# Side-chain substitutions in a minibinder against a YCII-related protein

The target is a YCII-related domain-containing protein from Actinoplanes.

Target sequence: MVWPPTGGHAGPAGRRTIAPSPDRRIYDQIVYLMISKYLKPLAEVDAAREDHLTYLAGLEERGLSVTAGRQEPAVGGIILLDVDTEAEAHELIAQDPYVQRGLAEYTATGWHPTRGALAGYQRTRS

Starting minibinder: MSFLARQRAEYQEKFRAINRKYAPLIEAASGGEQERLRQQLREELRALRKHYGEVTGDPNFTN

Predicted starting complex, target first:
């Protein structure tokens, strides 16, 4: 299924190779922490919320999103993208209805989840 | 598995099912009919979000 309008179906990065050593697997996985701030009042942002959630579901089905949620207080959101480069992260996020409609802007920070519940996270797409 | 974990799994399954129902209809439609279908999709997803916000007591449950 393609939703929102098509685009972003192409796999951004090649598959992870065969099982490396345990240490390499833990430290090789990068993800991109995308933090937004809302540029409009929350009511205006929320008018597009279902389109935004549909966009997020599309990322999840493609294995491109690790997790997402709204900040507390509700001044923006956070999406953890499973892509290999910052350029890929920005390319994907440009398709977010919040970005397309000038409702939010994102920053991207690459980091390695080496501790806690996400330690050893592995990409689920090929 | 906790109550909230079960509710999240159920929400996610229903959310995906609703999108799968509309996707081929929207793809096959054009012009005003396509926009009408997108609006119907939005309304169903809003109702789903409202339902799970109420059931869990967390209006941000589905964010």
């Amino acid at each position: 299924m393609v939703w929102p309008p098509t685009g972003g179906h192409a796999g951004p990065a090649g598959r992870r190779t065969i099982a490396p050593s345990p240490d390499r697997r833990i430290y090789d996985q990068i993800v991109y922490l995308m933090i937004s701030k809302y540029l409009k009042p929350l009511a205006e942002v929320d008018a597009a919320r279902e389109d935004h959630l549909t966009y997020l579901a599309g990322l999840e089905e493609r294995g491109l999103s690790v997790t997402a949620g709204r900040q507390e207080p509700a001044v923006g959101g956070i999406i953890l993208l499973d892509v290999d480069t910052e350029a890929e992260a920005h390319e994907l996020i440009a398709q977010d209805p919040y970005v397309q409609r000038g409702l939010a802007e994102y920053t991207a920070t690459g980091w390695h989840p080496t501790r806690g519940a996400l330690a050893g996270y592995q990409r689920t797409r090929s | 598995m906790s109550f909230l974990a079960r509710q999240r799994a159920e929400y996610q399954e229903k959310f995906r099912a609703i999108n799968r129902k509309y996707a081929p209809l929207i793809e096959a439609a054009s012009g005003g009919e396509q926009e009408r279908l997108r609006q119907q999709l939005r309304e169903e997803l809003r109702a789903l979000r409202k339902h799970y916000g109420e059931v869990t007591g967390d209006p941000n449950f589905t964010n």

All structures and outcomes here come from computation, not laboratory measurement.

1. If Ala23Glu is made in the binder, the working design (the best so far, here the starting sequence) is predicted to remain by far the better binder. Ala23, in helix 1, has no steady contact with the target, and the mutant cannot be placed on the target reliably. The contacts do not explain the loss.

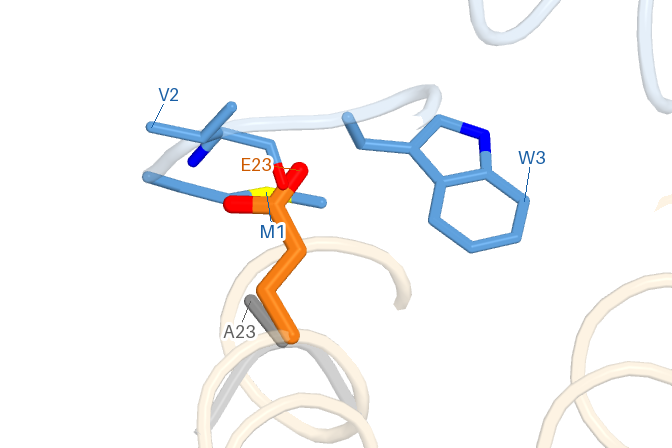
Ala23Glu overlaid on the earlier pose, with the old side chain gray, the new one orange, and target Met1, Val2 and Trp3 blue. These views use one predicted model apiece and draw its polar contacts as dashes; some don't hold up in repeat predictions, and the text doesn't count them.

2. The predicted binding verdict on Ala23Phe is much worse. An uncharged aromatic ring also leaves the binder without a dependable pose, which suggests that glutamate's charge is not the whole problem.

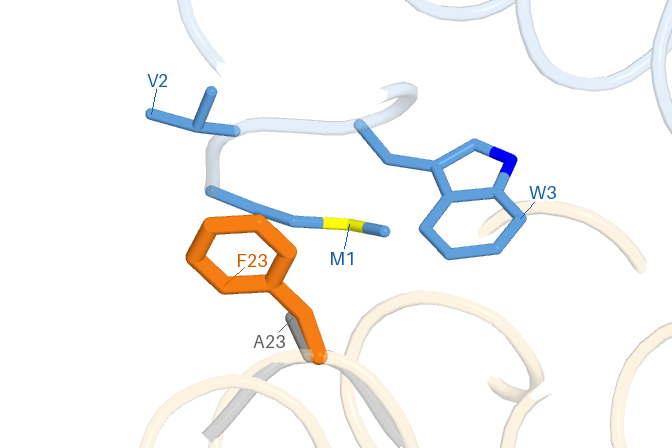
Ala23Phe overlaid on the earlier pose, with target Met1, Val2 and Trp3.

3. Judged against the working design, Arg42Lys greatly diminishes predicted binding. Arg42, in helix 2, lies against target Asp51 and forms a salt bridge with it, despite the like charge of target Arg101 nearby. Lysine keeps the positive charge but yields no convincing complex. Arginine's longer reach and broad guanidinium group probably matter.

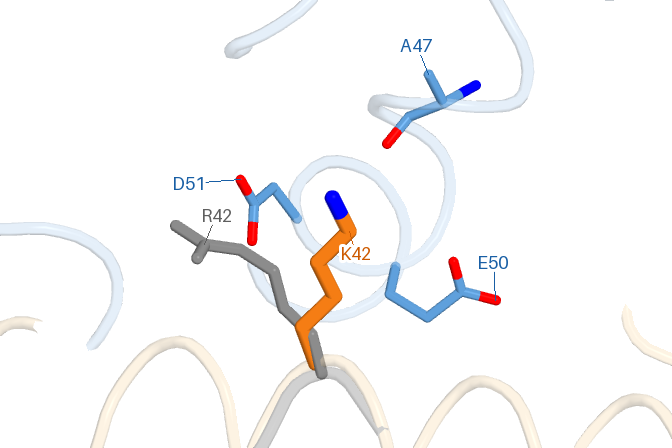
Arg42Lys overlaid on the earlier pose, with target Ala47, Glu50 and Asp51.

4. If Ala23Trp goes ahead, the working design is expected to bind far better than the mutant, whose placement is uncertain. Three larger side chains have now fared badly here, so space may be limited even though alanine makes no steady target contact.

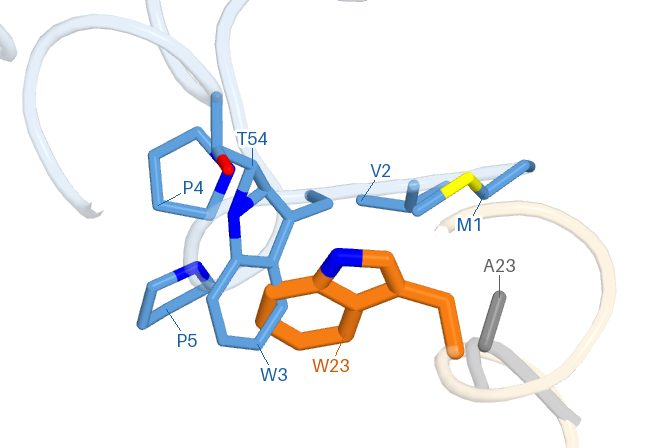
Ala23Trp overlaid on the earlier pose, with target Met1 through Pro5 and Thr54.

5. For Asn63Ala, the computed verdict is greatly improved binding. Asn63, at the end of the binder's C-terminal loop, rests against target Arg70. Alanine keeps that contact and adds one with target Arg49. A small methyl group may fit against the hydrocarbon portions of these arginines more easily than a polar amide does. The mutant becomes the working design.

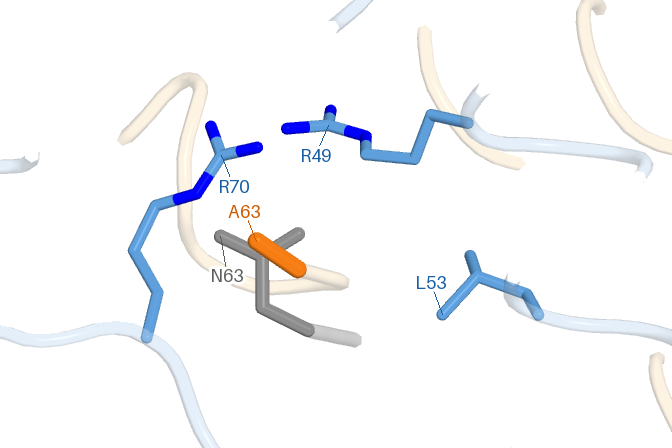
Asn63Ala, with target Arg49, Leu53 and Arg70.

6. Compared with the new working design, Arg46Ala confers much weaker predicted binding. Arg46, in helix 2, hydrogen-bonds to the backbone of target Ala47 and lies against target Glu50, forming a salt bridge. Alanine's side chain can supply neither polar interaction, and no reliable pose emerges. With its present neighbours, the arginine appears to help anchor the helix.

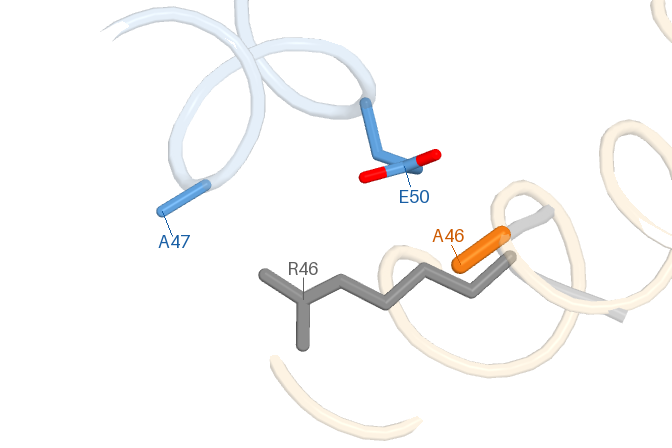
Arg46Ala overlaid on the earlier pose, with target Ala47 and Glu50.

7. If Ala63Gln is made, the working design stays far ahead in predicted binding. Alanine's contacts with target Arg49 and Arg70 give way to an uncertain complex. Both asparagine and glutamine trail alanine, supporting the inference that this site suits a small, nonpolar side chain.

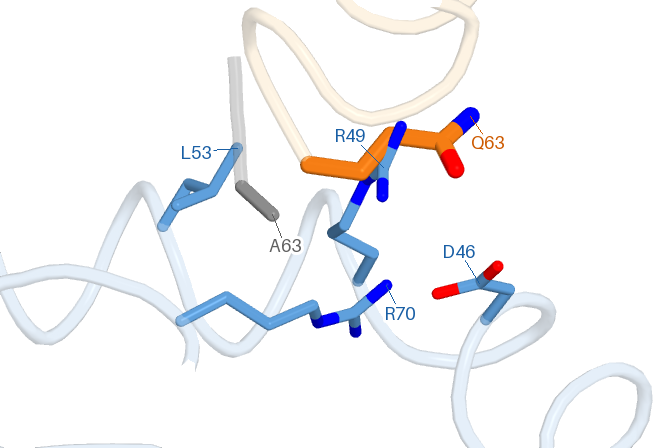
Ala63Gln overlaid on the earlier pose, with target Asp46, Arg49, Leu53 and Arg70.

8. The verdict on Asn60Ser is a large fall in modelled binding. Asn60, in the terminal loop, hydrogen-bonds to target Arg70, whereas the mutant has no well-defined placement. Serine can also accept a hydrogen bond, but it may be too short to make this one.

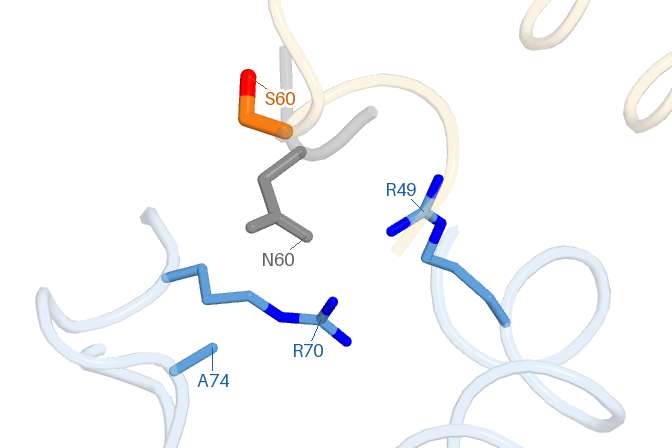
Asn60Ser overlaid on the earlier pose, with target Arg49, Arg70 and Ala74.

9. Judged against the working design, Asn19Gln, Leu45Ser and Arg46Ala together improve predicted binding. In helix 1, Gln19 retains asparagine's hydrogen bond to target Thr54 and adds packing against target Thr54 and Ala57. In helix 2, Ser45 touches target Glu50 as leucine does, and also hydrogen-bonds to it. Ala46 gives up arginine's salt bridge and its bond to target Ala47, but still contacts Glu50 and hydrogen-bonds to it through the backbone. Elsewhere, binder Arg20 gains a salt bridge with target Glu61, while binder Leu41 and Arg42 meet target Thr54 and Glu50, respectively. These gains may offset the loss of Arg46, although this mutant alone cannot apportion the credit. All three substitutions are carried forward.

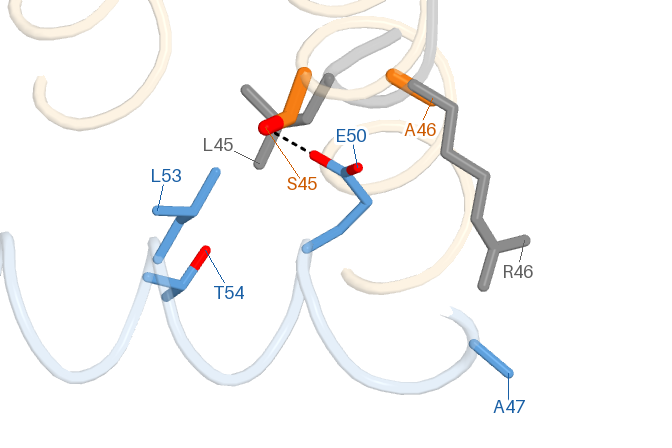
Arg46Ala and Leu45Ser, with target Ala47, Glu50, Leu53 and Thr54.

10. If Ser45Lys goes ahead, the working design is predicted to be much the stronger binder. Ser45 sits against target Glu50 and hydrogen-bonds to it. Lysine offers a complementary charge, yet produces no trustworthy pose. Its long, charged chain may fit poorly in a space that accepts serine or leucine.

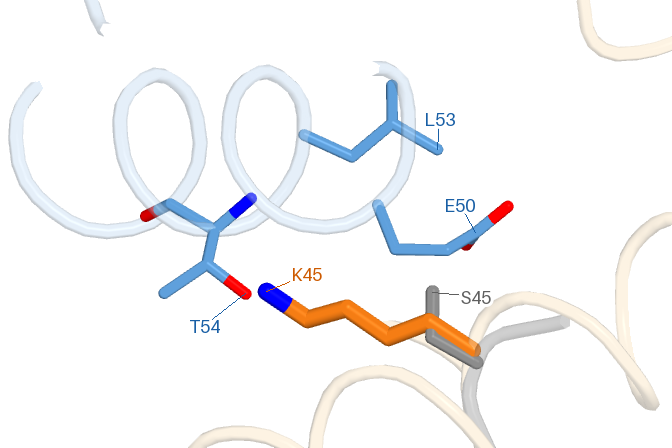
Ser45Lys overlaid on the earlier pose, with target Glu50, Leu53 and Thr54.

11. For Leu41His, the predicted verdict is sharply worsened binding. Leu41, in helix 2, leans on target Thr54, and with histidine the binder's position becomes uncertain. A polar, planar ring is probably a poorer partner than leucine for the threonine's methyl group.

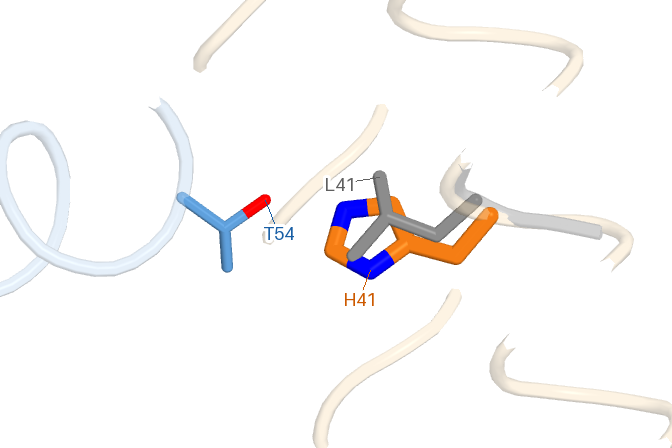
Leu41His, with target Thr54.

12. Against the current working design, Arg42Lys greatly reduces computed binding. Arg42 now touches both target Glu50 and Asp51 and retains its salt bridge to Asp51. Lysine again gives no reliable complex, so in both backgrounds positive charge alone seems insufficient.

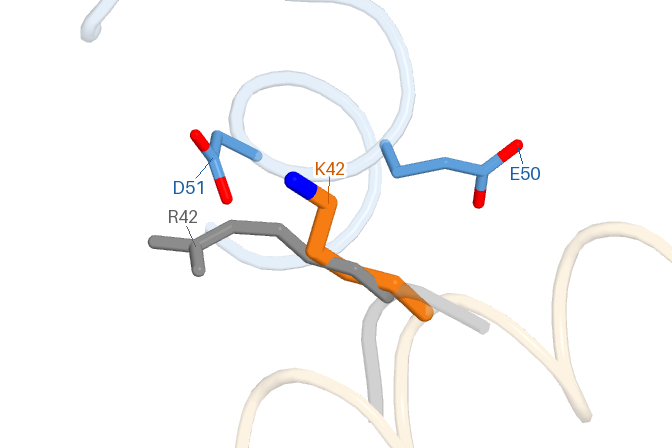
Arg42Lys, with target Glu50 and Asp51.

13. If Gln19Asn is made, the working design is expected to outperform the mutant by a wide margin. Asparagine keeps the hydrogen bond to target Thr54 and the contact with target Ala57, but no longer packs against Thr54. Binder Arg49 gains a contact with target Leu53. However, binder Ser45 stops packing against target Glu50, and binder Pro59 and Asn60 lose their hydrogen bonds to target Arg49 and Arg70, respectively. This reversal isolates position 19: in this background, glutamine's extra methylene appears to help seat the whole binder.

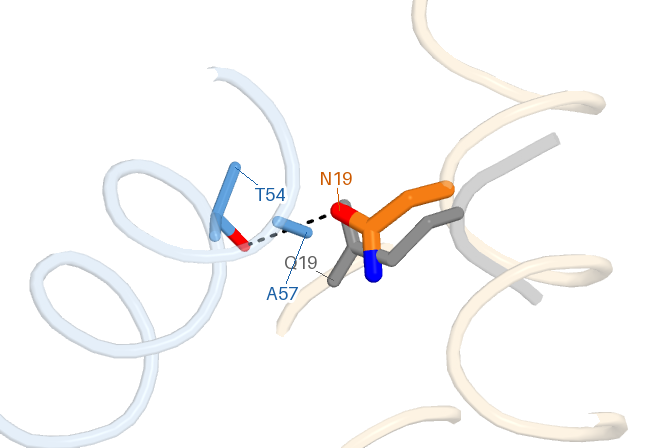
Gln19Asn, with target Thr54 and Ala57.

14. The verdict on Ala17Gly, His51Tyr and Thr62Asp together is roughly steady predicted binding. Positions 17 (helix 1) and 51 (helix 2) have no consistent target contact before or after. In the loop, Thr62 only grazes target Arg49 and Leu53, whereas Asp62 settles against Leu53. Binder Leu41 and Ser45 lose their packing against the target, and binder Pro59 loses its backbone hydrogen bond. Gains and losses may cancel, and none of these substitutions is kept.

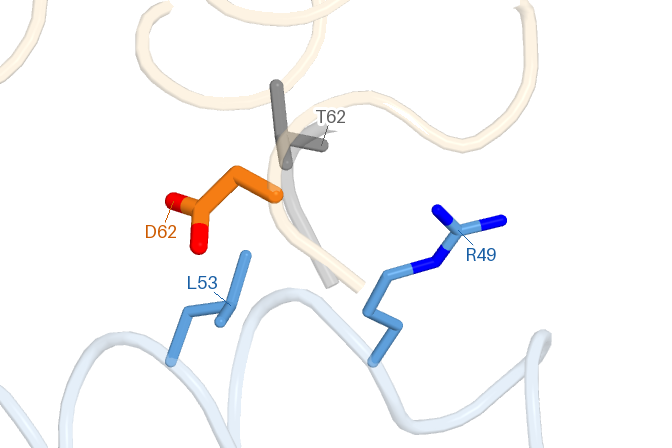
Thr62Asp, with target Arg49 and Leu53.

15. Judged against the working design, Ala46Tyr confers improved predicted binding. Tyrosine stays in contact with target Glu50, although the hydrogen bonds to that residue from binder Ser45 and the position 46 backbone disappear. The ring may cover more of the glutamate's side chain, but the contacts alone do not account for the gain. Tyr46 is carried forward.

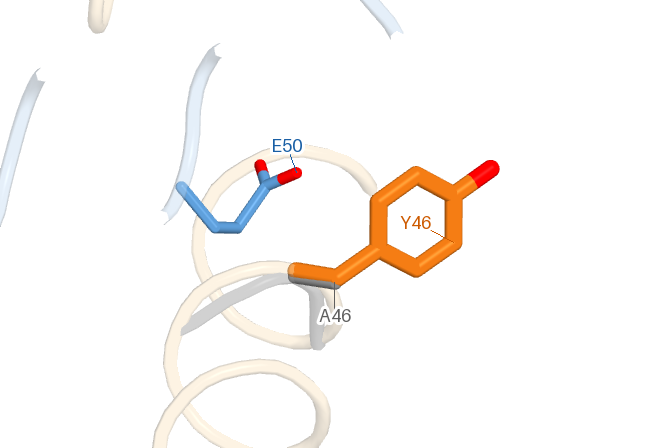
Ala46Tyr, with target Glu50.

16. If Arg49Gln goes ahead in the binder, the working design is predicted to bind far better than the mutant. This helix 2 arginine forms a salt bridge with target Glu50, hydrogen-bonds to the backbone of target Asp46 and lies against the target's own Arg49. Glutamine removes the close pairing of like charges but leaves no dependable pose. The arginine's favorable interactions probably outweigh any repulsion.

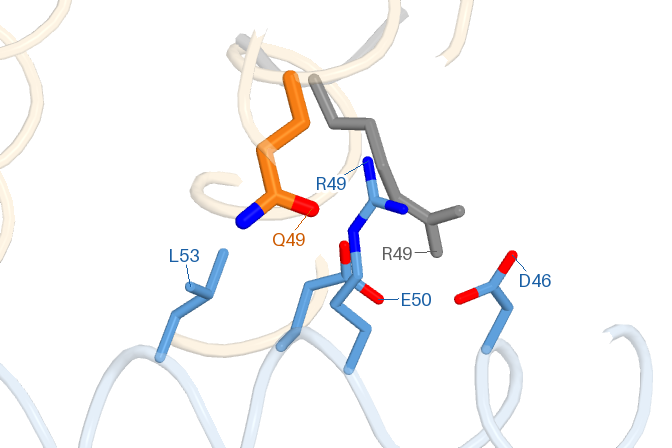
Binder Arg49Gln overlaid on the earlier pose, with target Asp46, Arg49, Glu50 and Leu53.

The best design overall is mutant 15, which is predicted to bind far better than the start and has a confidently modelled interface. It differs from the start by Asn19Gln, Leu45Ser, Arg46Tyr and Asn63Ala.

Final sequence: MSFLARQRAEYQEKFRAIQRKYAPLIEAASGGEQERLRQQLREESYALRKHYGEVTGDPNFTA

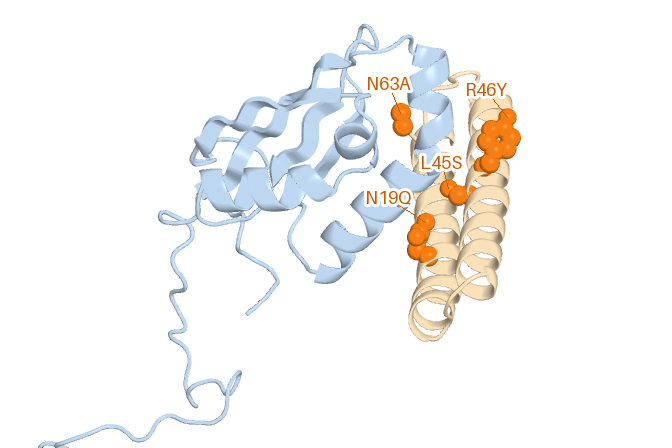
The final complex, with the target pale blue, the binder pale orange and the side chains that differ from the start as orange spheres.

Against this target, the predictions favor arginines at binder positions 42 and 49, paired with the acidic target residues Asp51 and Glu50. Binder Ser45 and Tyr46 also pack around Glu50, although serine's advantage over leucine is not tested alone. Further along the target helix, Thr54 is best served by glutamine at binder position 19 and nonpolar leucine at 41. Binder Phe15 covers target Leu53 and Ala57, and binder Arg20 pairs with target Glu61, but neither is varied. The binder's loop engages target Arg49 and Arg70 through hydrogen bonds from the Pro59 backbone, Asn60 and Thr62, and through a small alanine at 63.

The predictions disfavor larger side chains at binder position 23, lysine at 42 or 45, histidine at 41, shorter side chains at 19 or 60, and amides at 49 or 63. They support giving up binder Arg46 only alongside the substitutions at 19 and 45.